# Fitting a nanobody to a Campylobacter DUF4878 protein

A tyrosine sits on one of the target's helices, offering both a flat ring for nonpolar contact and a hydroxyl for hydrogen bonding. It belongs to a DUF4878 domain-containing protein from an unclassified Campylobacter, and the sequence here may be just one domain. The binder is a nanobody whose starting form the model cannot place reliably. All structures and binding effects below are model predictions, and experiments might show something different.

Target: MKKLLSFATLAIMFVACGSDTPDVVVKKCYNAFFEGDAKQFAKCFYFQSEDERREYTKRLTEDLSYIKTKIVEKGGIKSIETNILDISESKAKVSSVITHNNGRTENHKMNLTKINNTWYMDEKF

Starting nanobody: QVQLVESGGGLVQAGGSLRLSCAASGSIFNGFGMGWYRQAPGKQRELVAAIALVEGTSYADSVKGRFTLSRDNAKNTVYLQMNSLKPEDTAVYYCNVMLKHRYWGQGTQVTVSS

In silico complex, binder last:
């Protein structure tokens, strides 16, 4: 407990002062996705300009609204658990376990890149 | 970078069948899903089938019961089986990963003759 809390707490405290940790970012991004919040979901990715982000957000809005409707029809999401698998100065890998209200689970991995002290999900899969 | 290549289109008579393939150069499954879209001349691109999360597939009302989406994770490929085709299904068909809405391939042409 103390050793695990010391390491995890230290990492969280340092990153939380400037930005969310990679696992928190991934959790927020899945939440935005399932809620159909295209504006918040677009913030999960790095864009060269705000115009580019706005254009992405407009094109994404229809798809996320559609997906949210289908998720709600299927009972919705119960929980999202994320854990850091690897982390360095500028790269991270996060595992995710998504539990649906019907009890089914999904396991995914996401790569992240830190840019200007903020963690973003990679567009490469 | 993931590249998506659509194939399997062609000319078919009404009532016929086609199977479209979406092949990826990298993993396309990340929990956010993928979809098949179509665009007829002079119309906006529309989502016709999607696979997202374990809750399975969903379909536009116009294709329910006729189109079936499936995937082969070992081949990084998603298929769209299109049965009972109608002239109004004529379009260029595209696949896309939900995270990459800003990039579209050439698509594959489906033409259904009456």
């Amino acid at each position: 407990m103390k050793k695990l809390l010391s390491f995890a707490t230290l990492a969280i405290m340092f990153v939380a002062c400037g930005s969310d940790t990679p696992d928190v970012v991934v959790k927020k991004c899945y939440n935005a996705f399932f809620e159909g919040d295209a504006k918040q979901f677009a913030k999960c990715f790095y864009f060269q300009s705000e115009d580019e982000r706005r254009e992405y957000t407009k094109r994404l809005t229809e798809d996320l609204s559609y997906i949210k409707t289908k998720i709600v029809e299927k009972g919705g999401i119960k929980s999202i658990e994320t854990n850091i698998l690897d982390i360095s100065e500028s790269k991270a890998k996060v595992s995710s376990v998504i539990t649906h209200n019907n009890g089914r689970t999904e396991n995914h991995k996401m790569n992240l890149t830190k840019i200007n002290n903020t963690w973003y999900m990679d567009e490469k899969f | 970078q993931v590249q998506l290549v659509e194939s399997g289109g062609g000319l078919v008579q009404a009532g016929g069948s086609l199977r479209l393939s979406c092949a990826a150069s990298g993993s396309i499954f990340n929990g956010f899903g993928m979809g098949w879209y179509r665009q007829a001349p002079g119309k906006q691109r529309e989502l016709v089938a999607a696979i997202a999360l374990v809750e399975g597939t969903s379909y536009a009302d116009s294709v329910k019961g006729r189109f079936t989406l499936s995937r082969d994770n070992a081949k990084n490929t998603v298929y769209l089986q299109m049965n009972s085709l109608k002239p109004e299904d004529t379009a260029v068909y595209y696949c896309n990963v939900m995270l990459k809405h800003r990039y579209w391939g050439q698509g594959t042409q489906v033409t259904v003759s009456s």

Numbering runs sequentially along each chain, without an antibody scheme, making that tyrosine target Tyr56. Mutations are always in the nanobody, and each variant is built on the running best and compared with it.

## The three binding loops

Q: What do Asn30Leu in CDR1 and Leu53Ile in CDR2 do, given that neither original residue has a dependable contact?

A: The variant comes out behind in the prediction. It also lacks a reliable placement, so no contact explains the result.

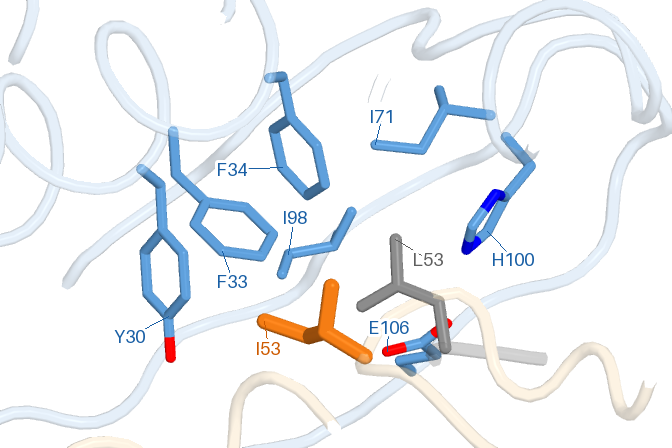
Leu53Ile near target Tyr30, Phe33 and Phe34, with the old side chain gray, the new one orange and target residues blue. Each close-up shows one of several predicted models, with close polar atoms joined by dashes; the text counts only contacts that most of the models share.

Q: Does Arg102Ser, removing a positive charge with no established partner from CDR3, change anything?

A: It is predicted to be harmless, but brings no gain. The binding position is still uncertain, and the starting design remains the running best.

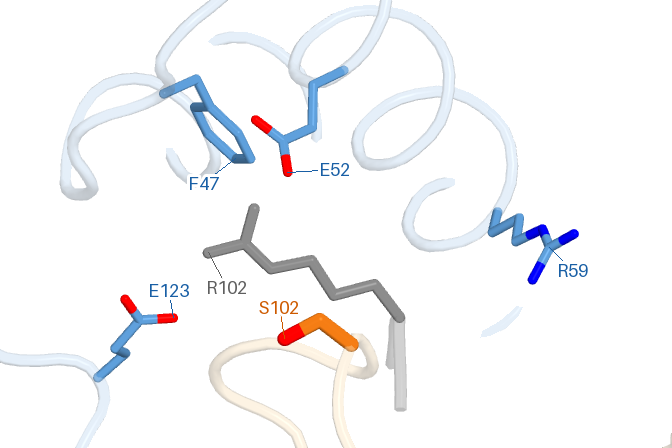
Arg102Ser with target Phe47, Glu52, Arg59 and Glu123.

Q: What about Val54Gly with Gly56Ile, at two CDR2 positions that so far have no defined contacts?

A: The calculation favors the pair, which becomes the running best. The nanobody now has a credible placement: the Gly54 backbone hydrogen-bonds to target Glu106, and Ile56 lies against target Lys70, Ile71 and Lys74. Glycine may let the loop approach the strand while isoleucine covers the helix, where even lysines offer nonpolar stems. Their separate shares are unknown.

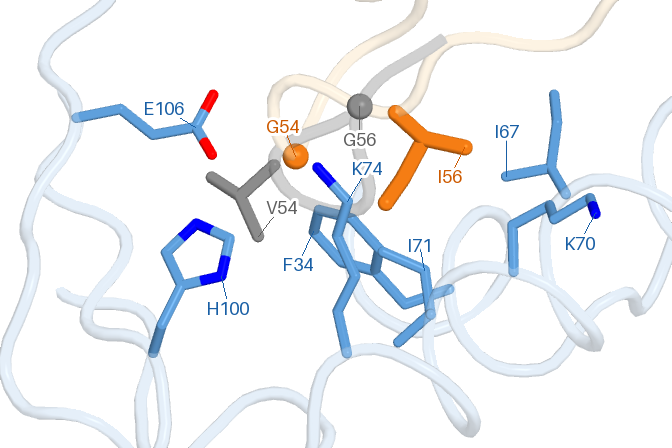
Val54Gly and Gly56Ile with target Lys70, Ile71, Lys74 and Glu106, the old binder overlaid on the new pose.

Q: Gly31 only grazes target Met110, and Ile56 rests on target Lys70, Ile71 and Lys74. How do Gly31Ala and Ile56Leu fare?

A: They are predicted to destabilize the complex, and its arrangement becomes uncertain. Alanine may restrict CDR1, or leucine's different branching may suit the helix less well.

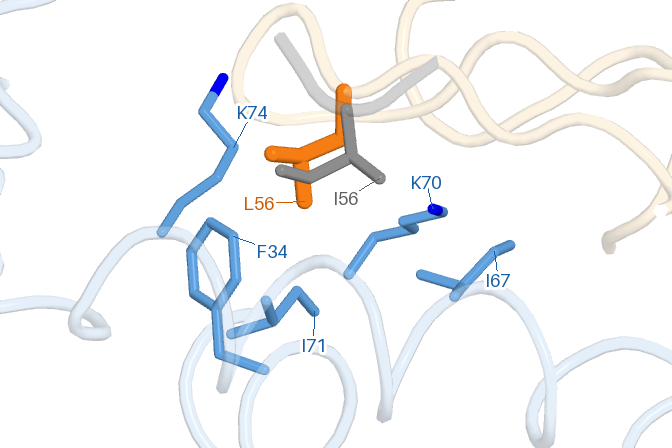
Ile56Leu beside target Ile67, Lys70, Ile71 and Lys74.

Q: Lys100 in CDR3 touches target Phe47, Tyr56 and Glu123, hydrogen-bonding to the target's Tyr46 backbone and, through its own backbone, to Tyr56. What follows from Lys100Tyr?

A: This mutation is disfavored by the calculation, which no longer settles on a placement. A rigid ring probably cannot imitate lysine, whose flexible stem follows nonpolar surfaces while its amine reaches a backbone oxygen.

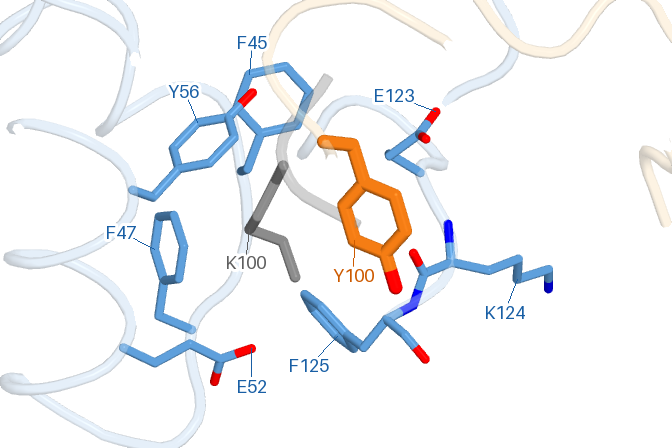
Lys100Tyr overlaid on the earlier pose, with target Phe45, Phe47, Tyr56 and Glu123.

## The aromatic pocket and the rim around CDR2

Q: Phe32 nestles among target Tyr30, Phe33, Phe41, Phe45, Met110 and Met121, while the Gly54 backbone bonds to target Glu106. What happens with Phe32Tyr and Gly54Arg?

A: The variant comes out far behind in the prediction, with no trustworthy arrangement. A hydroxyl may be costly to bury in this oily pocket, and arginine may crowd the turn. Either could be responsible.

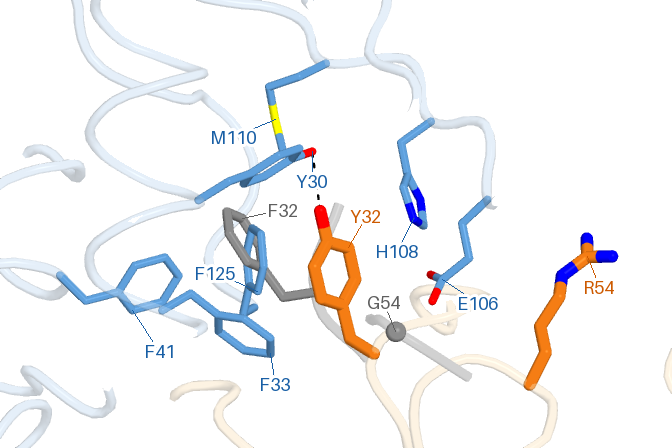
Phe32Tyr and Gly54Arg with target Tyr30, Phe33, Phe41, Glu106 and Met110.

Q: Gly31 brushes target Met110. Glu55 forms a salt bridge with target Arg104 and a backbone hydrogen bond to Lys74, though it lies near the like-charged Glu106. What do Gly31Ile and Glu55Leu do?

A: Together they are predicted to be harmful, and the model cannot place the variant with confidence. Leucine cannot pair with arginine's charge, a plausible cost, but added bulk at position 31 could also matter.

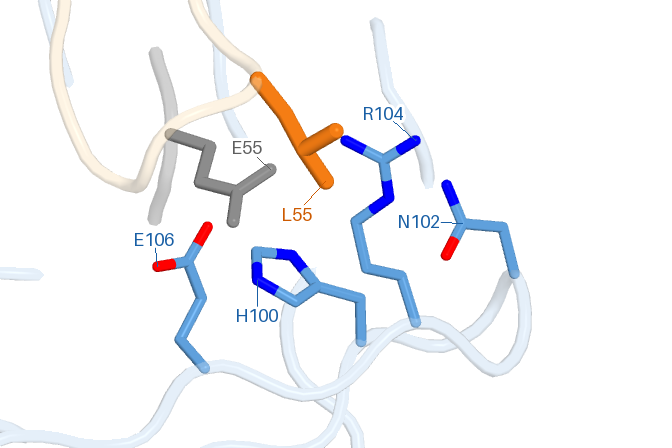
Glu55Leu near target His100, Arg104 and Glu106.

Q: Leu53 contacts target Tyr30, Phe33, Phe34, Ile98 and His108, and Ser58 touches target Tyr66. What comes of Leu53Phe with Ser58Arg?

A: The prediction is about level, so neither is kept. The nanobody shifts, Phe53 retains leucine's partners, and Arg58 forms salt bridges with target Glu62 and Asp63. Meanwhile Gly54 loses its bond to target Glu106, and Phe32 leaves target Phe45. Gains and losses may cancel.

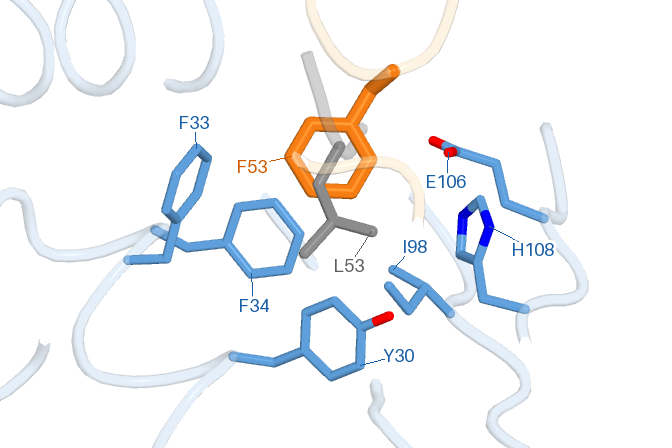
Leu53Phe among target Tyr30, Phe33, Phe34, Ile98 and His108.

Q: Thr57 in CDR2 makes no lasting contact with the target. What does Thr57Ile do?

A: It is predicted to stabilize the complex greatly and joins the running best. Ile57 makes no lasting contact either, and the only addition is nanobody Val97 meeting target Phe125. The contacts do not explain so large an effect; isoleucine may help shape or support the loop.

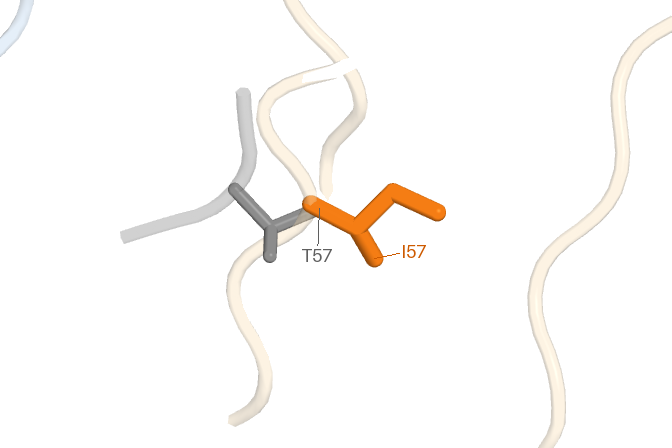
Thr57Ile, with no target residue close enough to be drawn.

Q: Phe32 now contacts target Tyr30, Phe33, Phe41 and Met110, while Ala52 skims target Phe33 and Ile67. How does Phe32Trp with Ala52Ser compare?

A: This variant comes out ahead in the prediction and becomes the running best. Trp32 keeps target Phe33 and Phe41, reaches Leu60 and Asp63, and hydrogen-bonds to Tyr56. Ser52 settles against target Ile67. The backbones of Lys100 and His101 gain bonds to target Glu123, although the contacts of Val2 and Val97 with target Phe125 disappear. Tryptophan's broad ring and donor nitrogen plausibly suit a pocket with a polar edge, but serine may contribute too.

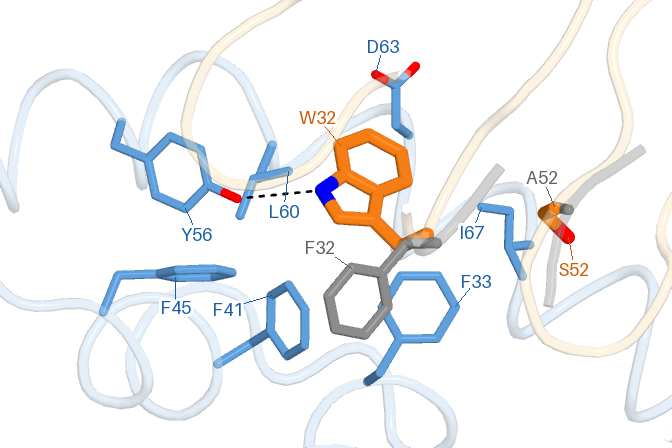
Phe32Trp and Ala52Ser with target Phe33, Phe41, Tyr56, Leu60, Asp63 and Ile67.

Q: With Trp32 in that pocket, bonded to target Tyr56, and Ser58 just brushing target Tyr66, what do Trp32Phe and Ser58Ile do?

A: The calculation has no clear preference, and the running best stands. Phe32 lacks the hydrogen bond but regains target Tyr30, Phe45 and Met110, while Ile58 leans on target Tyr66. Either the two rings serve similarly well here, or Ile58 makes up a loss.

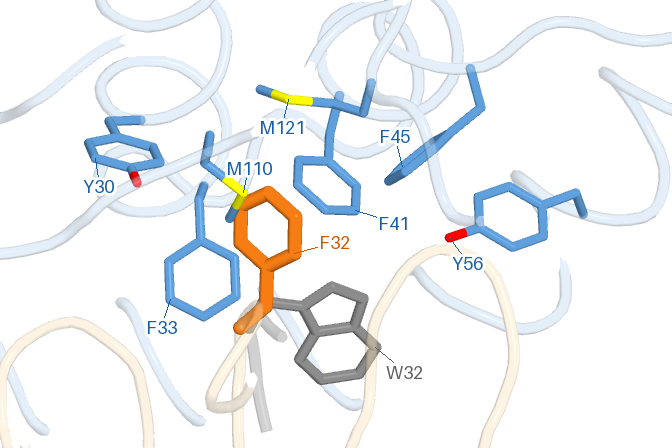
Trp32Phe among target Tyr30, Phe33, Phe41, Phe45, Tyr56 and Met110.

## The helix face and the loop around target Glu123

Q: Ile56 rests on target Lys70 and Ile71, and His101 bonds to target Glu123 through both side chain and backbone. What is the effect of Ile56Val with His101Gly?

A: The pair is strongly disfavored by the calculation. Val56 still reaches the helix, but Gly101 has no steady partner, and Trp32 loses its bond to target Tyr56. Losing histidine's hold may loosen the wider interface, though the smaller valine could share the blame.

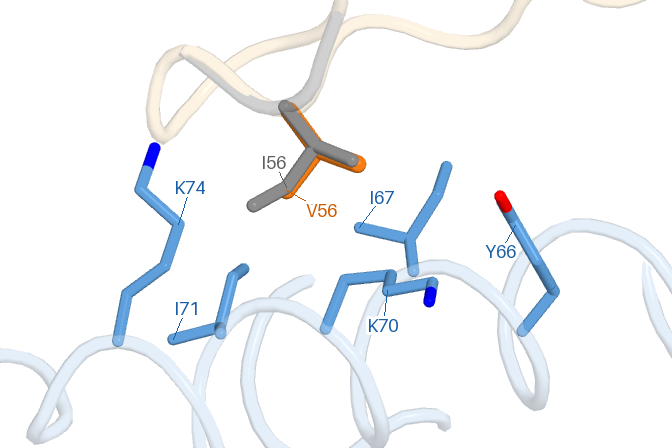
Ile56Val beside target Ile67, Lys70 and Ile71.

Q: Trp32 bonds to target Tyr56 from the aromatic pocket, while Ile57 has no steady partner. What if Trp32Phe is combined with Ile57Thr?

A: The prediction puts this variant far behind. Phe32 stays in the pocket and Thr57 grazes target Tyr66, but the nanobody shifts and His101 loses its backbone bond to target Glu123. Since Trp32Phe was tolerated alongside Ser58Ile, and Thr57Ile alone gave a large predicted gain, position 57 is the likelier cause.

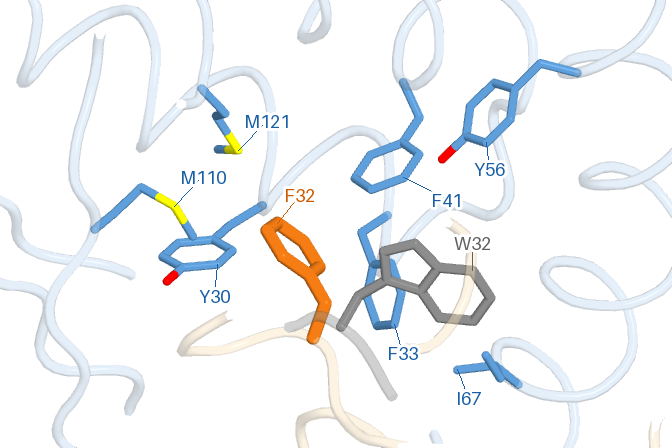
Trp32Phe with target Tyr30, Phe33, Phe41, Met110 and Met121.

Q: Ile56 covers target Lys70 and Ile71, and Tyr103 lies against target Glu123 and hydrogen-bonds to it. How do Ile56Val and Tyr103Gln fare?

A: They are predicted to destabilize the complex severely. Val56 keeps the same partners, Gln103 finds none, and Trp32 loses target Tyr56, Leu60 and Asp63. Both variants carrying Val56 fall far behind, which casts suspicion on it, but each also removes a contact with target Glu123.

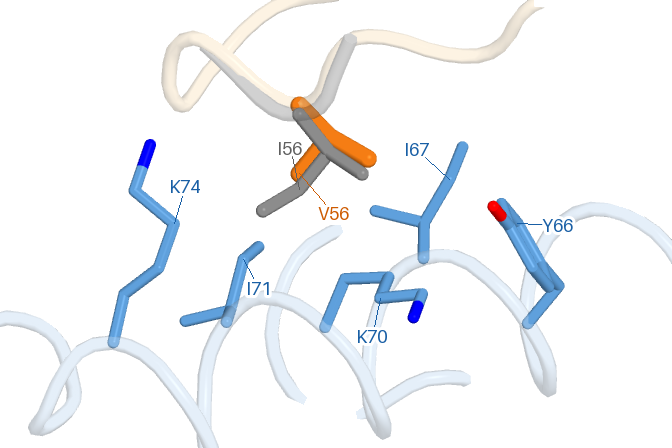
Ile56Val against target Lys70 and Ile71.

Q: Asn30 lightly touches target His108, Lys109 and Met110, while Tyr103 bonds to target Glu123. What do Asn30Glu and Tyr103Val change?

A: The pair is predicted to be harmless but no better, and is not carried forward. The longer Glu30 hydrogen-bonds to target His108 and the Lys109 backbone, while Val103 has no steady contact. The new bonds may offset the lost one, or Tyr103 may simply be dispensable.

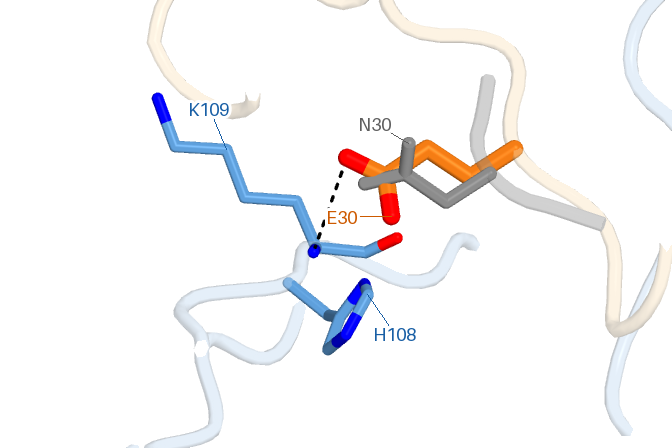
Asn30Glu beside target His108 and Lys109.

## CDR3 along target Phe45

Q: Leu99 lies against target Phe45, Met110 and Glu123, with its backbone bonded to target Tyr56. What does Leu99Lys do?

A: It is predicted to be very harmful. Lys99 holds no steady contact, the nanobody shifts, and Trp32 loses its bond to target Tyr56. Although an acidic residue is nearby, this spot is largely nonpolar, and burying a charge there probably costs too much.

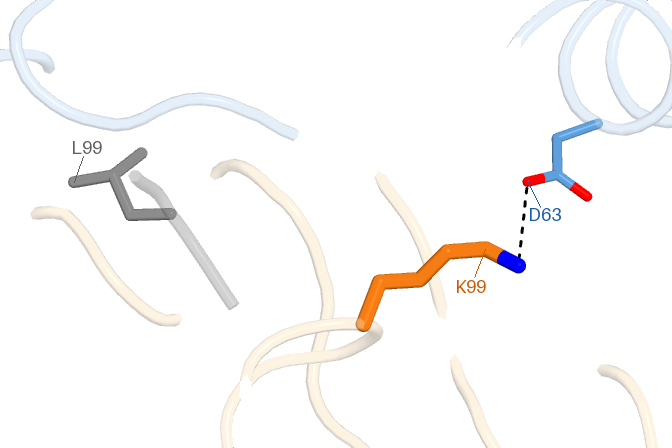
Leu99Lys with target Asp63, the old binder overlaid on the new pose.

Q: Ile56 meets target Lys70 and Ile71. Lys100 runs along target Phe45 and Phe47, bonding to the Tyr46 backbone and to Glu123. What follows from Ile56Asp with Lys100Leu?

A: The calculation heavily disfavors them and finds no dependable placement. Aspartate gives up nonpolar cover of the helix, which nearby lysines may not repay, and leucine has no amine to reach the target backbone. The two costs cannot be separated.

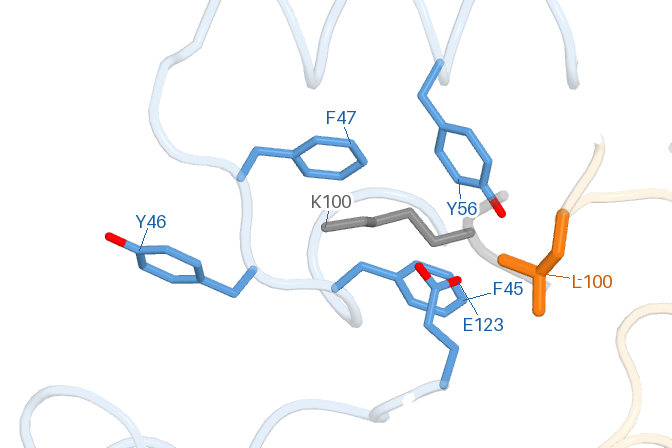
Lys100Leu overlaid on the earlier pose, with target Phe45, Tyr46, Phe47 and Glu123.

Q: Glu55 pairs with target Arg104 beside Glu106, and Leu99 fits against target Phe45, Met110 and Glu123. What about Glu55Arg with Leu99Phe?

A: This variant comes out far behind in the prediction, its position unresolved. Arg55 would face another arginine, and phenylalanine may be too bulky for leucine's space. Either or both could account for the drop.

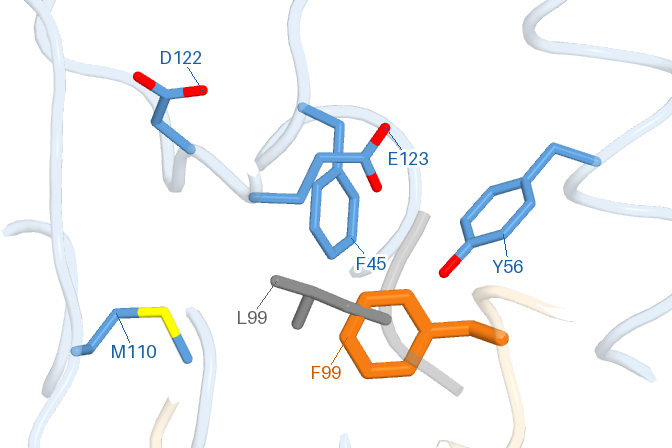
Leu99Phe overlaid on the earlier pose, with target Phe45, Tyr56, Met110 and Glu123.

## What this target wants

The best design overall carries Phe32Trp, Ala52Ser, Val54Gly, Gly56Ile and Thr57Ile. It comes out far ahead of the start in the prediction, with a confidently modelled interface.

Final nanobody: QVQLVESGGGLVQAGGSLRLSCAASGSIFNGWGMGWYRQAPGKQRELVAAISLGEIISYADSVKGRFTLSRDNAKNTVYLQMNSLKPEDTAVYYCNVMLKHRYWGQGTQVTVSS

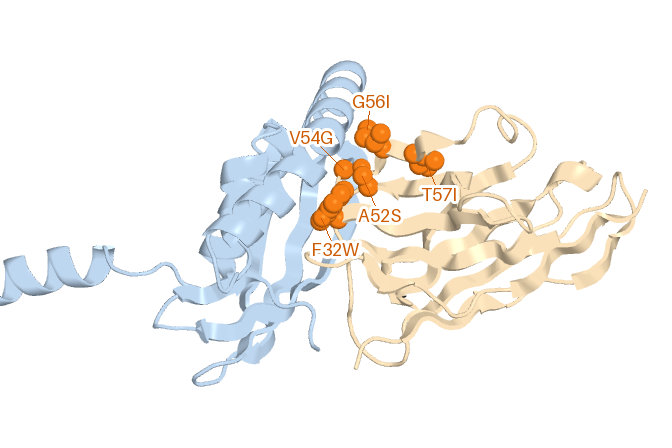
The final complex, with the target pale blue, the nanobody pale orange and the side chains that differ from the start as orange spheres.

The predictions favor a nonpolar center. Nanobody position 32 suits tryptophan, or possibly phenylalanine, against target Phe33 and Phe41. Position 53 suits a hydrophobic side chain such as leucine near target Phe34 and Ile98, and position 99 suits leucine beside target Phe45 and Met110. In CDR2 the favored design has serine at 52, glycine at 54 and isoleucine at 56, the last covering target Lys70 and Ile71. Isoleucine at 57 gives the clearest single predicted gain, despite making no steady contact.

Around that center, the predictions favor keeping specific polar partners: Glu55 with target Arg104, Lys100 with the target Tyr46 backbone, and His101 with target Glu123. Tyr103 also reaches Glu123 but appears more negotiable. In the final model, framework Arg71 and Asn73 add bonds to target Glu106 and the Asn107 backbone.

The clearest things to avoid are lysine at 99 and tyrosine at 100, each disfavored on its own. Replacing Gly31, Gly54, Glu55, Ile56 or His101 also looks risky, though that evidence comes from paired mutations. Extra contacts at the rim, from positions 30 or 58, bring no net predicted gain in the combinations tried.